# Mutating a minibinder against ribosomal protein bS6

The target was small ribosomal subunit protein bS6 from Actinomycetota.

Target sequence: MRNYELVVIFDPTLEEEALEKELSKITSLIEKEKCIVSNVDKWGIRRLAYPIKKQESGYYVVIYFEGNKDIISELDRINKINDKILRHLIVKSDES

Starting binder: MKLSTDELFEVFAELAEEALNGADIEEVAERMKEIAEENGDPTARAMAAMFIAAIKDKYEELEEQ

Co-folded model of the target and the binder:
Amino acid sequence: MRNYELVVIFDPTLEEEALEKELSKITSLIEKEKCIVSNVDKWGIRRLAYPIKKQESGYYVVIYFEGNKDIISELDRINKINDKILRHLIVKSDES
Amino acid sequence: MKLSTDELFEVFAELAEEALNGADIEEVAERMKEIAEENGDPTARAMAAMFIAAIKDKYEELEEQ
């Protein structure tokens, strides 16, 4: 398994309960596939570089995890079709 | 010397604005990578990657008209 970082920008109008539900879906999927969530870093509401779906800001979260190519493909697919996610990006971490 | 998450976000947001206003995309992306490397933490790297992806996506959209 390798270290990855999933950056997800959520709809900023989500209430806290809805945000936690969406975040839990992602972390549960990672753990269901026997991968490991290392850290969840909430950056909070921040402006976007440009508007997405008529939003000028978003709720930024970074999920640090250990995974494989299968979970990466699944995360990419699920997050792409989620209307509550404005943008996402999965990157491979380098070890320092 | 190490920038906080708030400081990093503002630095990268300013650079992204420069790219969207006509600055060389590849030069801006390289500068973001340099800042992340100097900061040396996972947060800086993830943030740089997100901003780099955002400006490159917008650049490709502009090329397609």
């Amino acid at each position: 398994m390798r270290n990855y970082e999933l950056v997800v920008i959520f709809d900023p109008t989500l209430e806290e309960e809805a945000l936690e539900k969406e975040l839990s879906k992602i972390t549960s999927l990672i753990e269901k596939e026997k991968c490991i969530v290392s850290n969840v870093d909430k950056w909070g509401i921040r402006r976007l570089a440009y508007p997405i779906k008529k939003q000028e800001s978003g709720y930024y979260v970074v999920i640090y995890f250990e995974g494989n190519k299968d979970i990466i493909s699944e995360l990419d697919r699920i997050n792409k079709i989620n209307d509550k996610i404005l943008r996402h990006l999965i990157v491979k971490s380098d070890e320092s | 010397m190490k920038l906080s998450t708030d400081e990093l976000f503002e630095v990268f947001a300013e650079l992204a604005e420069e790219a969207l206003n006509g600055a060389d995309i590849e030069e801006v992306a390289e500068r973001m990578k340099e800042i992340a490397e100097e900061n040396g933490d996972p947060t800086a790297r993830a943030m740089a990657a997100m901003f780099i992806a955002a400006i490159k996506d917008k650049y490709e959209e502009l090329e397609e008209q």

All structures were modeled, so every effect on binding is a prediction rather than a measurement.

## Step 1: isoleucine 55 to leucine, lysine 58 to arginine

The starting binder was the first parent, the best design so far. In its third helix, Ile55 made no steady contact, while Lys58 lay against the target's Tyr50. So mutated, it was predicted to bind less strongly. Leu55 stayed uninvolved and Arg58 still met Tyr50, so the contacts left the loss unexplained.

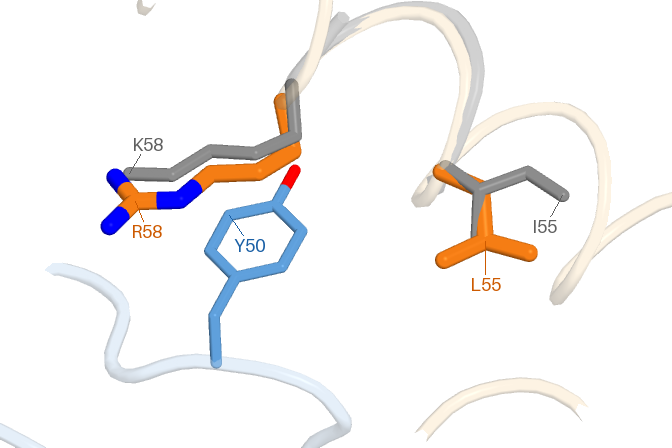
Lysine 58 to arginine and isoleucine 55 to leucine with the target's Tyr50, old side chains in gray, new in orange and target residues in blue. Here and below, any dashes link polar atoms that lie close in one sampled model; the description keeps to bonds found in a majority of the models.

## Step 2: phenylalanine 9 to tyrosine, glutamate 10 to leucine, methionine 47 to threonine

In the binder's first helix, Phe9 contacted the target's Arg46, Arg47 and Tyr60, and Glu10 grazed Arg47. Met47, in the third, rested on the target's Trp43. These mutations were predicted to compromise binding severely. No reliable pose emerged, perhaps because two greasy contacts had acquired hydroxyl groups, which are costly to bury.

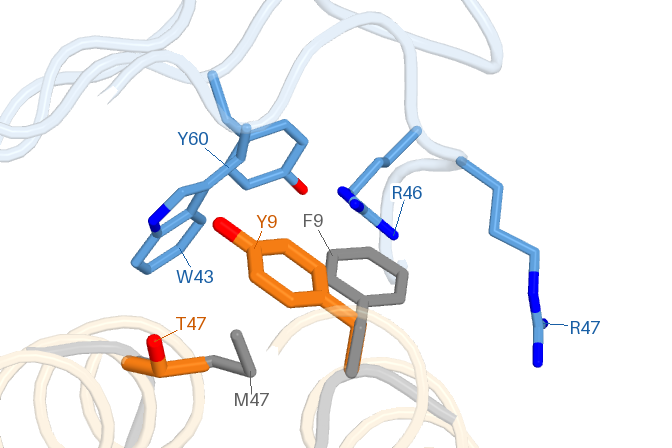
Phenylalanine 9 to tyrosine and methionine 47 to threonine, overlaid on the parent's pose, with the target's Trp43, Arg46, Arg47 and Tyr60.

## Step 3: alanine 46 to methionine, alanine 53 to valine

The binder's Ala46 touched the target's Trp43 and Val62; Ala53 touched Leu89 and hydrogen-bonded through its backbone to Arg87. The variant was predicted to bind less strongly. Met46 reached the target's Glu5, Val7 and Val91 and kept Trp43, but left Val62, and the backbone bond disappeared. Longer reach apparently did not ensure better fit.

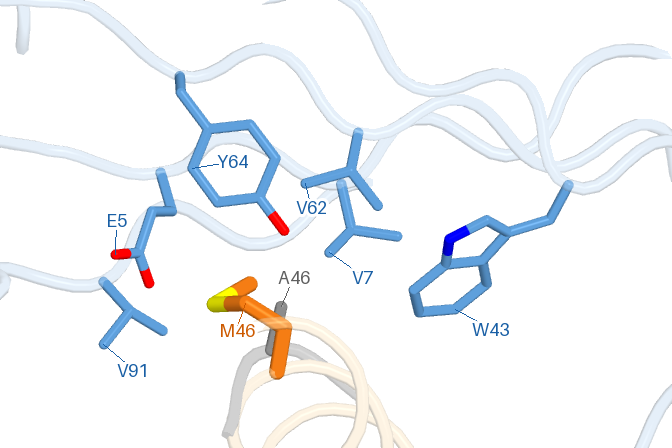
Alanine 46 to methionine with the target's Glu5, Val7, Trp43, Val62, Tyr64 and Val91.

## Step 4: phenylalanine 9 to proline, alanine 53 to glutamate

The binder's Phe9 lay on the target's Arg46, Arg47 and Tyr60, and Ala53 on Leu89 and Arg87. Following these mutations, it was expected to bind less tightly. Pro9 met the target's Trp43 and Arg46 but not Tyr60, and Glu53 only skimmed its partners. New contacts farther along the first helix seemingly could not offset the lost ring and a charge beside leucine.

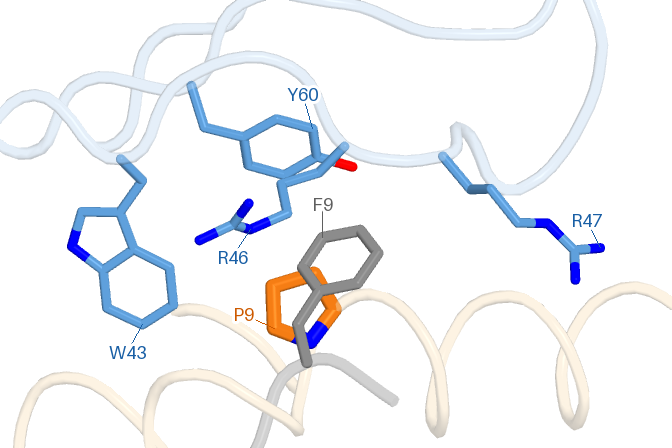
Phenylalanine 9 to proline with the target's Trp43, Arg46, Arg47 and Tyr60.

## Step 5: proline 42 to valine, alanine 54 to leucine

In the binder's third helix, Pro42 touched the target's Tyr64, while Ala54 touched Tyr50 and made a backbone hydrogen bond to it. With both mutations introduced, predicted affinity rose, and the variant became the parent.

Those contacts survived, Leu54 also reached the target's Arg87, and the binder's Met50 gained Leu89. The added nonpolar packing plausibly outweighed the loss of Phe9's contact with the target's Arg47 and Ala53's backbone bond, though neither mutation was tested alone.

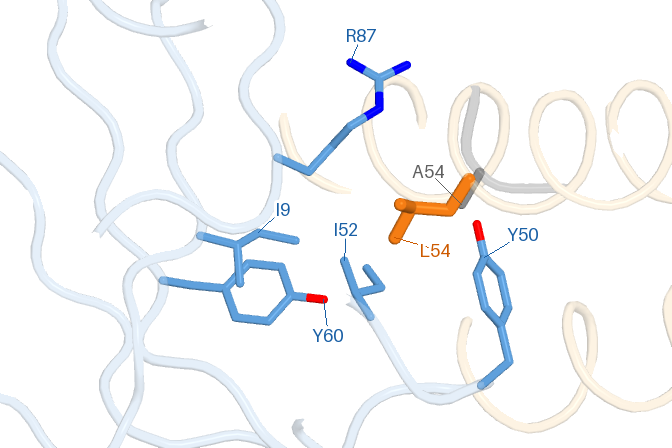
Alanine 54 to leucine with the target's Ile9, Tyr50, Ile52, Tyr60 and Arg87.

## Step 6: aspartate 6 to glutamate, valine 42 to isoleucine, leucine 54 to lysine

The binder's Asp6 formed a salt bridge with the target's Arg46, Val42 met Tyr64, and Leu54 met Tyr50 and Arg87. As modeled, this variant might well bind far less tightly than the parent. Its placement was uncertain. Two mutations were conservative, casting suspicion on Lys54, a positive charge where leucine had adjoined an arginine.

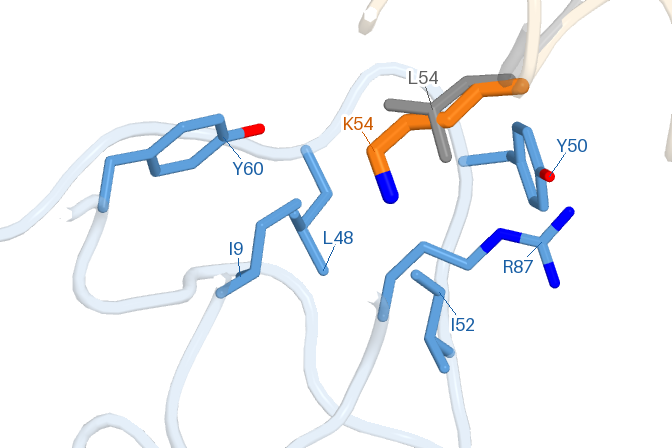
Leucine 54 to lysine with the target's Ile9, Leu48, Tyr50, Ile52, Tyr60 and Arg87.

## Step 7: methionine 47 to arginine, leucine 54 to proline

The binder's Met47 covered the target's Trp43, and Leu54 lay against Tyr50 and Arg87. Mutated at both, it was predicted to bind much less strongly. Modeling found no dependable arrangement. Proline lacks the amide hydrogen a helix needs, and arginine brought charge to a nonpolar contact; either could have been responsible.

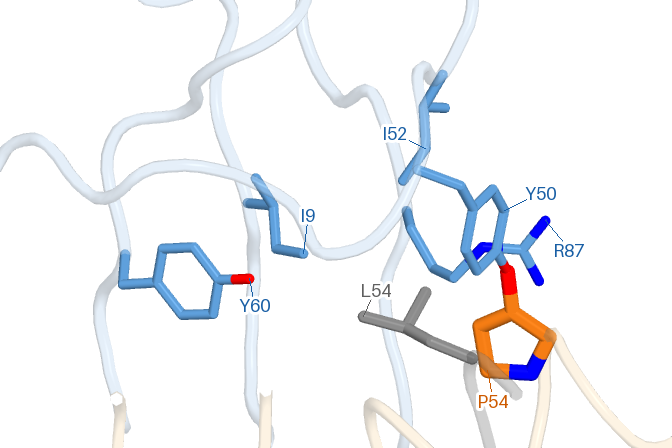
Leucine 54 to proline with the target's Ile9, Tyr50, Ile52, Tyr60 and Arg87.

## Step 8: arginine 45 to glycine, alanine 49 to glycine

In this parent, Arg45 hydrogen-bonded to the backbone of the target's Ser93, and Ala49 brushed Leu89 and Val91. Binding was expected to be badly compromised by these mutations. Gly45 held no steady contact, and Gly49 only brushed Leu89. Two flexible glycines may also have loosened the third helix.

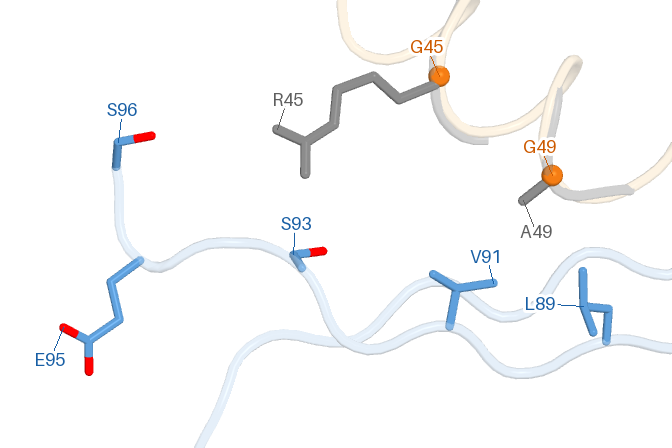
Arginine 45 to glycine and alanine 49 to glycine with the target's Leu89, Val91, Ser93, Glu95 and Ser96.

## Step 9: phenylalanine 9 to valine, leucine 20 to methionine, aspartate 57 to glutamate

The binder's Phe9 touched the target's Arg46 and Tyr60, Leu20 touched Ala49 and Tyr50, and Asp57 paired with Arg87. The variant was computed to bind far less strongly. Glu57 kept the salt bridge, and the binder's Glu10 gained one with the target's Arg47, but Val9 traded Tyr60 for Trp43 and Met20 made only glancing contact. Poorer packing along the first helix was the likelier cause.

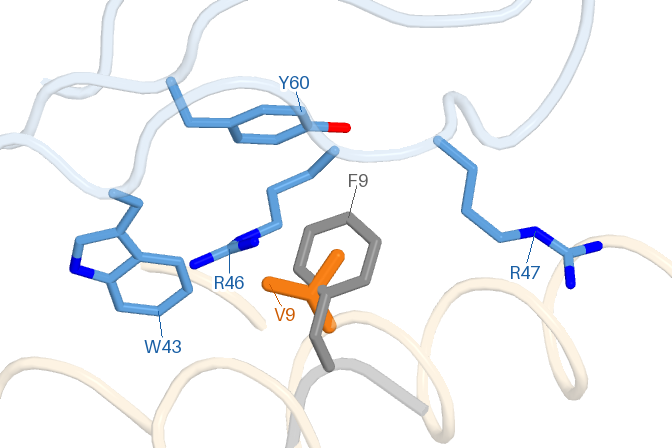
Phenylalanine 9 to valine with the target's Trp43, Arg46, Arg47 and Tyr60.

## Step 10: arginine 45 to isoleucine, methionine 47 to glutamate

The binder's Arg45 bonded to the target's Ser93 backbone, and Met47 rested on Trp43. After these mutations, it was expected to bind much less tightly. No convincing complex resulted. Isoleucine could not supply arginine's hydrogen bond, and a carboxylate probably suited the tryptophan ring poorly.

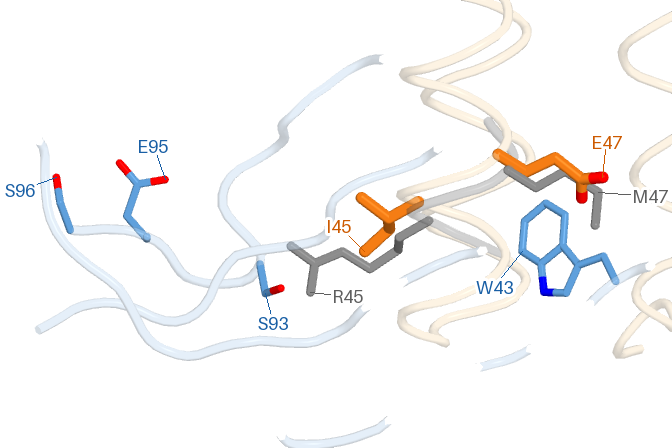
Methionine 47 to glutamate and arginine 45 to isoleucine with the target's Trp43, Ser93, Glu95 and Ser96.

## Step 11: aspartate 6 to valine, leucine 20 to phenylalanine

In the binder's first helix, Asp6 paired with the target's Arg46, and Leu20 met the loop residues Ala49 and Tyr50. With the mutations introduced, computed affinity fell sharply. The pose was unresolved. Valine could form no salt bridge, and phenylalanine may have crowded the loop.

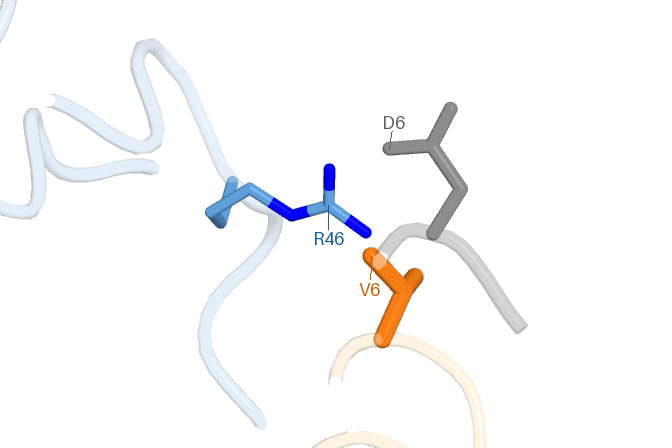
Aspartate 6 to valine with the target's Arg46.

## Step 12: valine 42 to phenylalanine, alanine 46 to valine, lysine 58 to asparagine

The binder's Val42, Ala46 and Lys58 touched the target's Tyr64, Trp43 and Tyr50, respectively. By prediction, the variant might well bind much less tightly than the parent. Val46 added the target's Glu5, Val62 and Tyr64, and Asn58 kept Tyr50, but Phe42 scarcely met Tyr64. The binder's Met50 moved from the target's Ile9 and Arg87 to Trp43 and Tyr60, suggesting that the added bulk had shifted the helix.

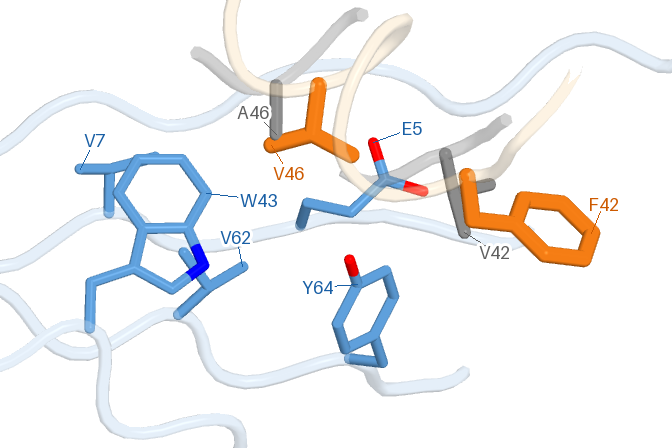
Alanine 46 to valine and valine 42 to phenylalanine with the target's Glu5, Val7, Trp43, Val62 and Tyr64.

## Step 13: threonine 43 to phenylalanine, leucine 54 to phenylalanine

The binder's Thr43 lay on the target's Trp43, and Leu54 on Tyr50 and Arg87. With two new rings, it was predicted to bind far less strongly. Phe43 added the target's Tyr64, while Phe54 gained Ile9 but lost both packing and hydrogen bonding with Tyr50. The binder's Met50 left the target's Arg87 and His88, so the rings perhaps overfilled the interface.

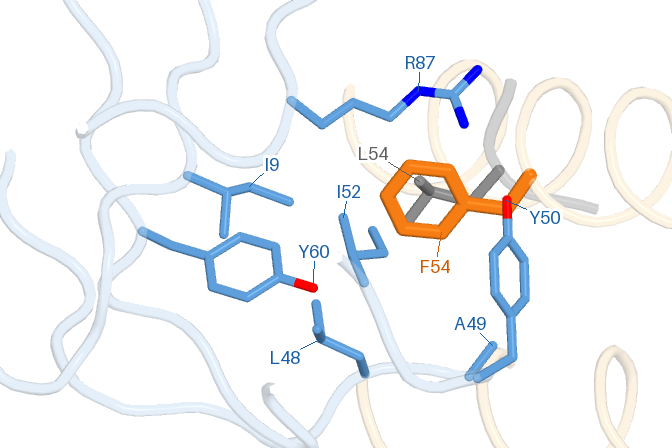
Leucine 54 to phenylalanine with the target's Ile9, Leu48, Ala49, Tyr50, Ile52, Tyr60 and Arg87.

## Step 14: methionine 47 to aspartate, lysine 58 to glutamate

The binder's Met47 and Lys58 leaned on the target's Trp43 and Tyr50, respectively. These mutations were expected to compromise binding heavily. The variant could not be placed with confidence, possibly because aromatic faces offer carboxylates little compensation for lost water.

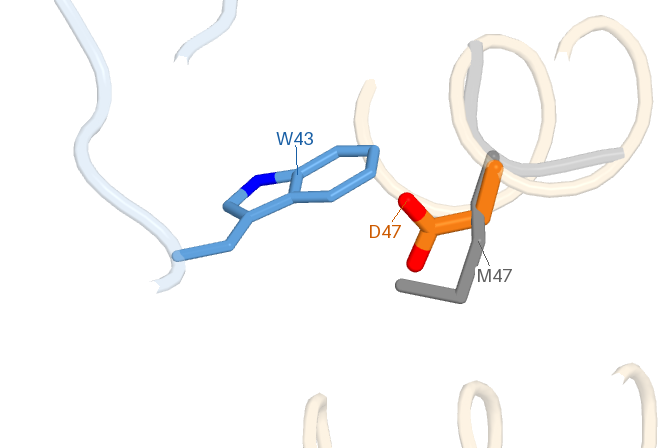
Methionine 47 to aspartate, overlaid on the parent's pose, with the target's Trp43.

## Step 15: threonine 5 to leucine, methionine 47 to alanine

The binder's Thr5 and Met47 touched the target's Trp43 from different helices. The variant was predicted to bind more strongly, and it became the parent.

Both new residues kept that contact, Leu5 added the target's Arg46, and the binder's Phe9 now reached Trp43 too. Shrinking residue 47 may have made room for the first helix. Alanine also stayed nonpolar, unlike the earlier replacements there, although its contribution was not isolated.

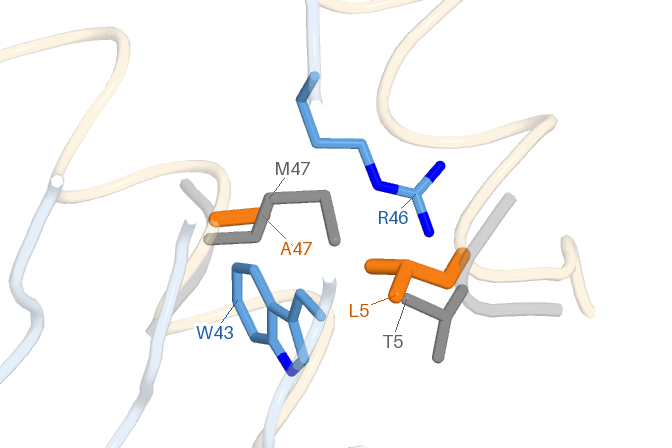
Threonine 5 to leucine and methionine 47 to alanine with the target's Trp43 and Arg46.

## Step 16: alanine 46 to isoleucine, alanine 53 to phenylalanine, aspartate 57 to glutamate

The binder's Ala46 touched the target's Trp43, Ala53 touched Leu89, and Asp57 paired with Arg87. Following these mutations, it was expected to bind more tightly, and all were kept.

Ile46 spanned the target's Glu5, Trp43, Val62 and Tyr64, and Phe53 stayed on Leu89. Glu57 retained the salt bridge and hydrogen-bonded to the target's Tyr50, while the binder's Leu54 lost its backbone bond there. Fuller packing may have helped, but Val46 had reached the same residues in step 12 and Glu57 had appeared in step 9, so the benefit probably depended on the combination.

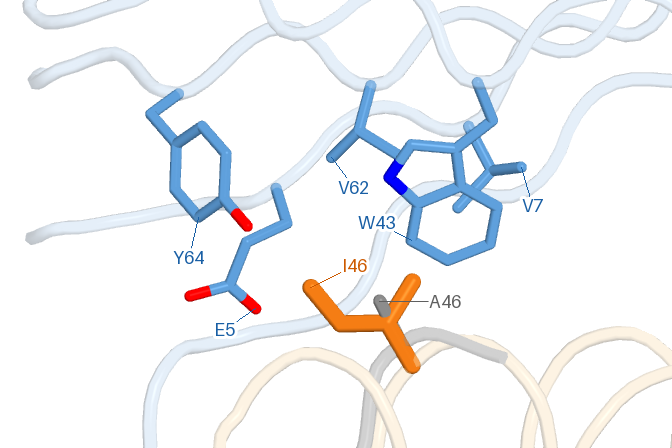
Alanine 46 to isoleucine with the target's Glu5, Val7, Trp43, Val62 and Tyr64.

## The final design and what the target favored

The best design combined steps 5, 15 and 16. It had a confidently modeled interface and was predicted to bind far better than the starting binder.

Final binder: MKLSLDELFEVFAELAEEALNGADIEEVAERMKEIAEENGDVTARIAAAMFIFLIKEKYEELEEQ

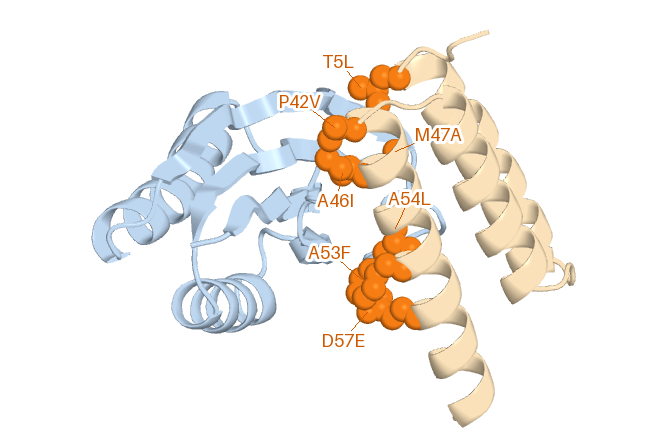
The final complex, target in pale blue and binder in pale orange, with side chains that differ from the start as orange spheres.

The predictions favored a largely nonpolar cover for the target's strands. The binder's Leu5, Phe9, Thr43, Ile46 and small Ala47 surrounded the target's Trp43. Its Val42 met Tyr64, Met50 spanned Val7, Ile9, His88 and Leu89, and Phe53 also lay on Leu89. The target's loop at Ala49 and Tyr50 took the binder's Leu20, Phe51, Leu54 and Lys58.

Charges were favored where they had partners: the binder's Asp6 with the target's Arg46, Arg45 with Glu5, and Glu57 with Arg87.

Because mutations always came in groups, the cautions applied to combinations. The predictions disfavored variants with polar or charged side chains at binder position 47, replacements for Phe9, Asp6, Leu20 or Arg45, phenylalanine at 42, 43 or 54, lysine at 54, or new prolines or glycines in the contacting helices.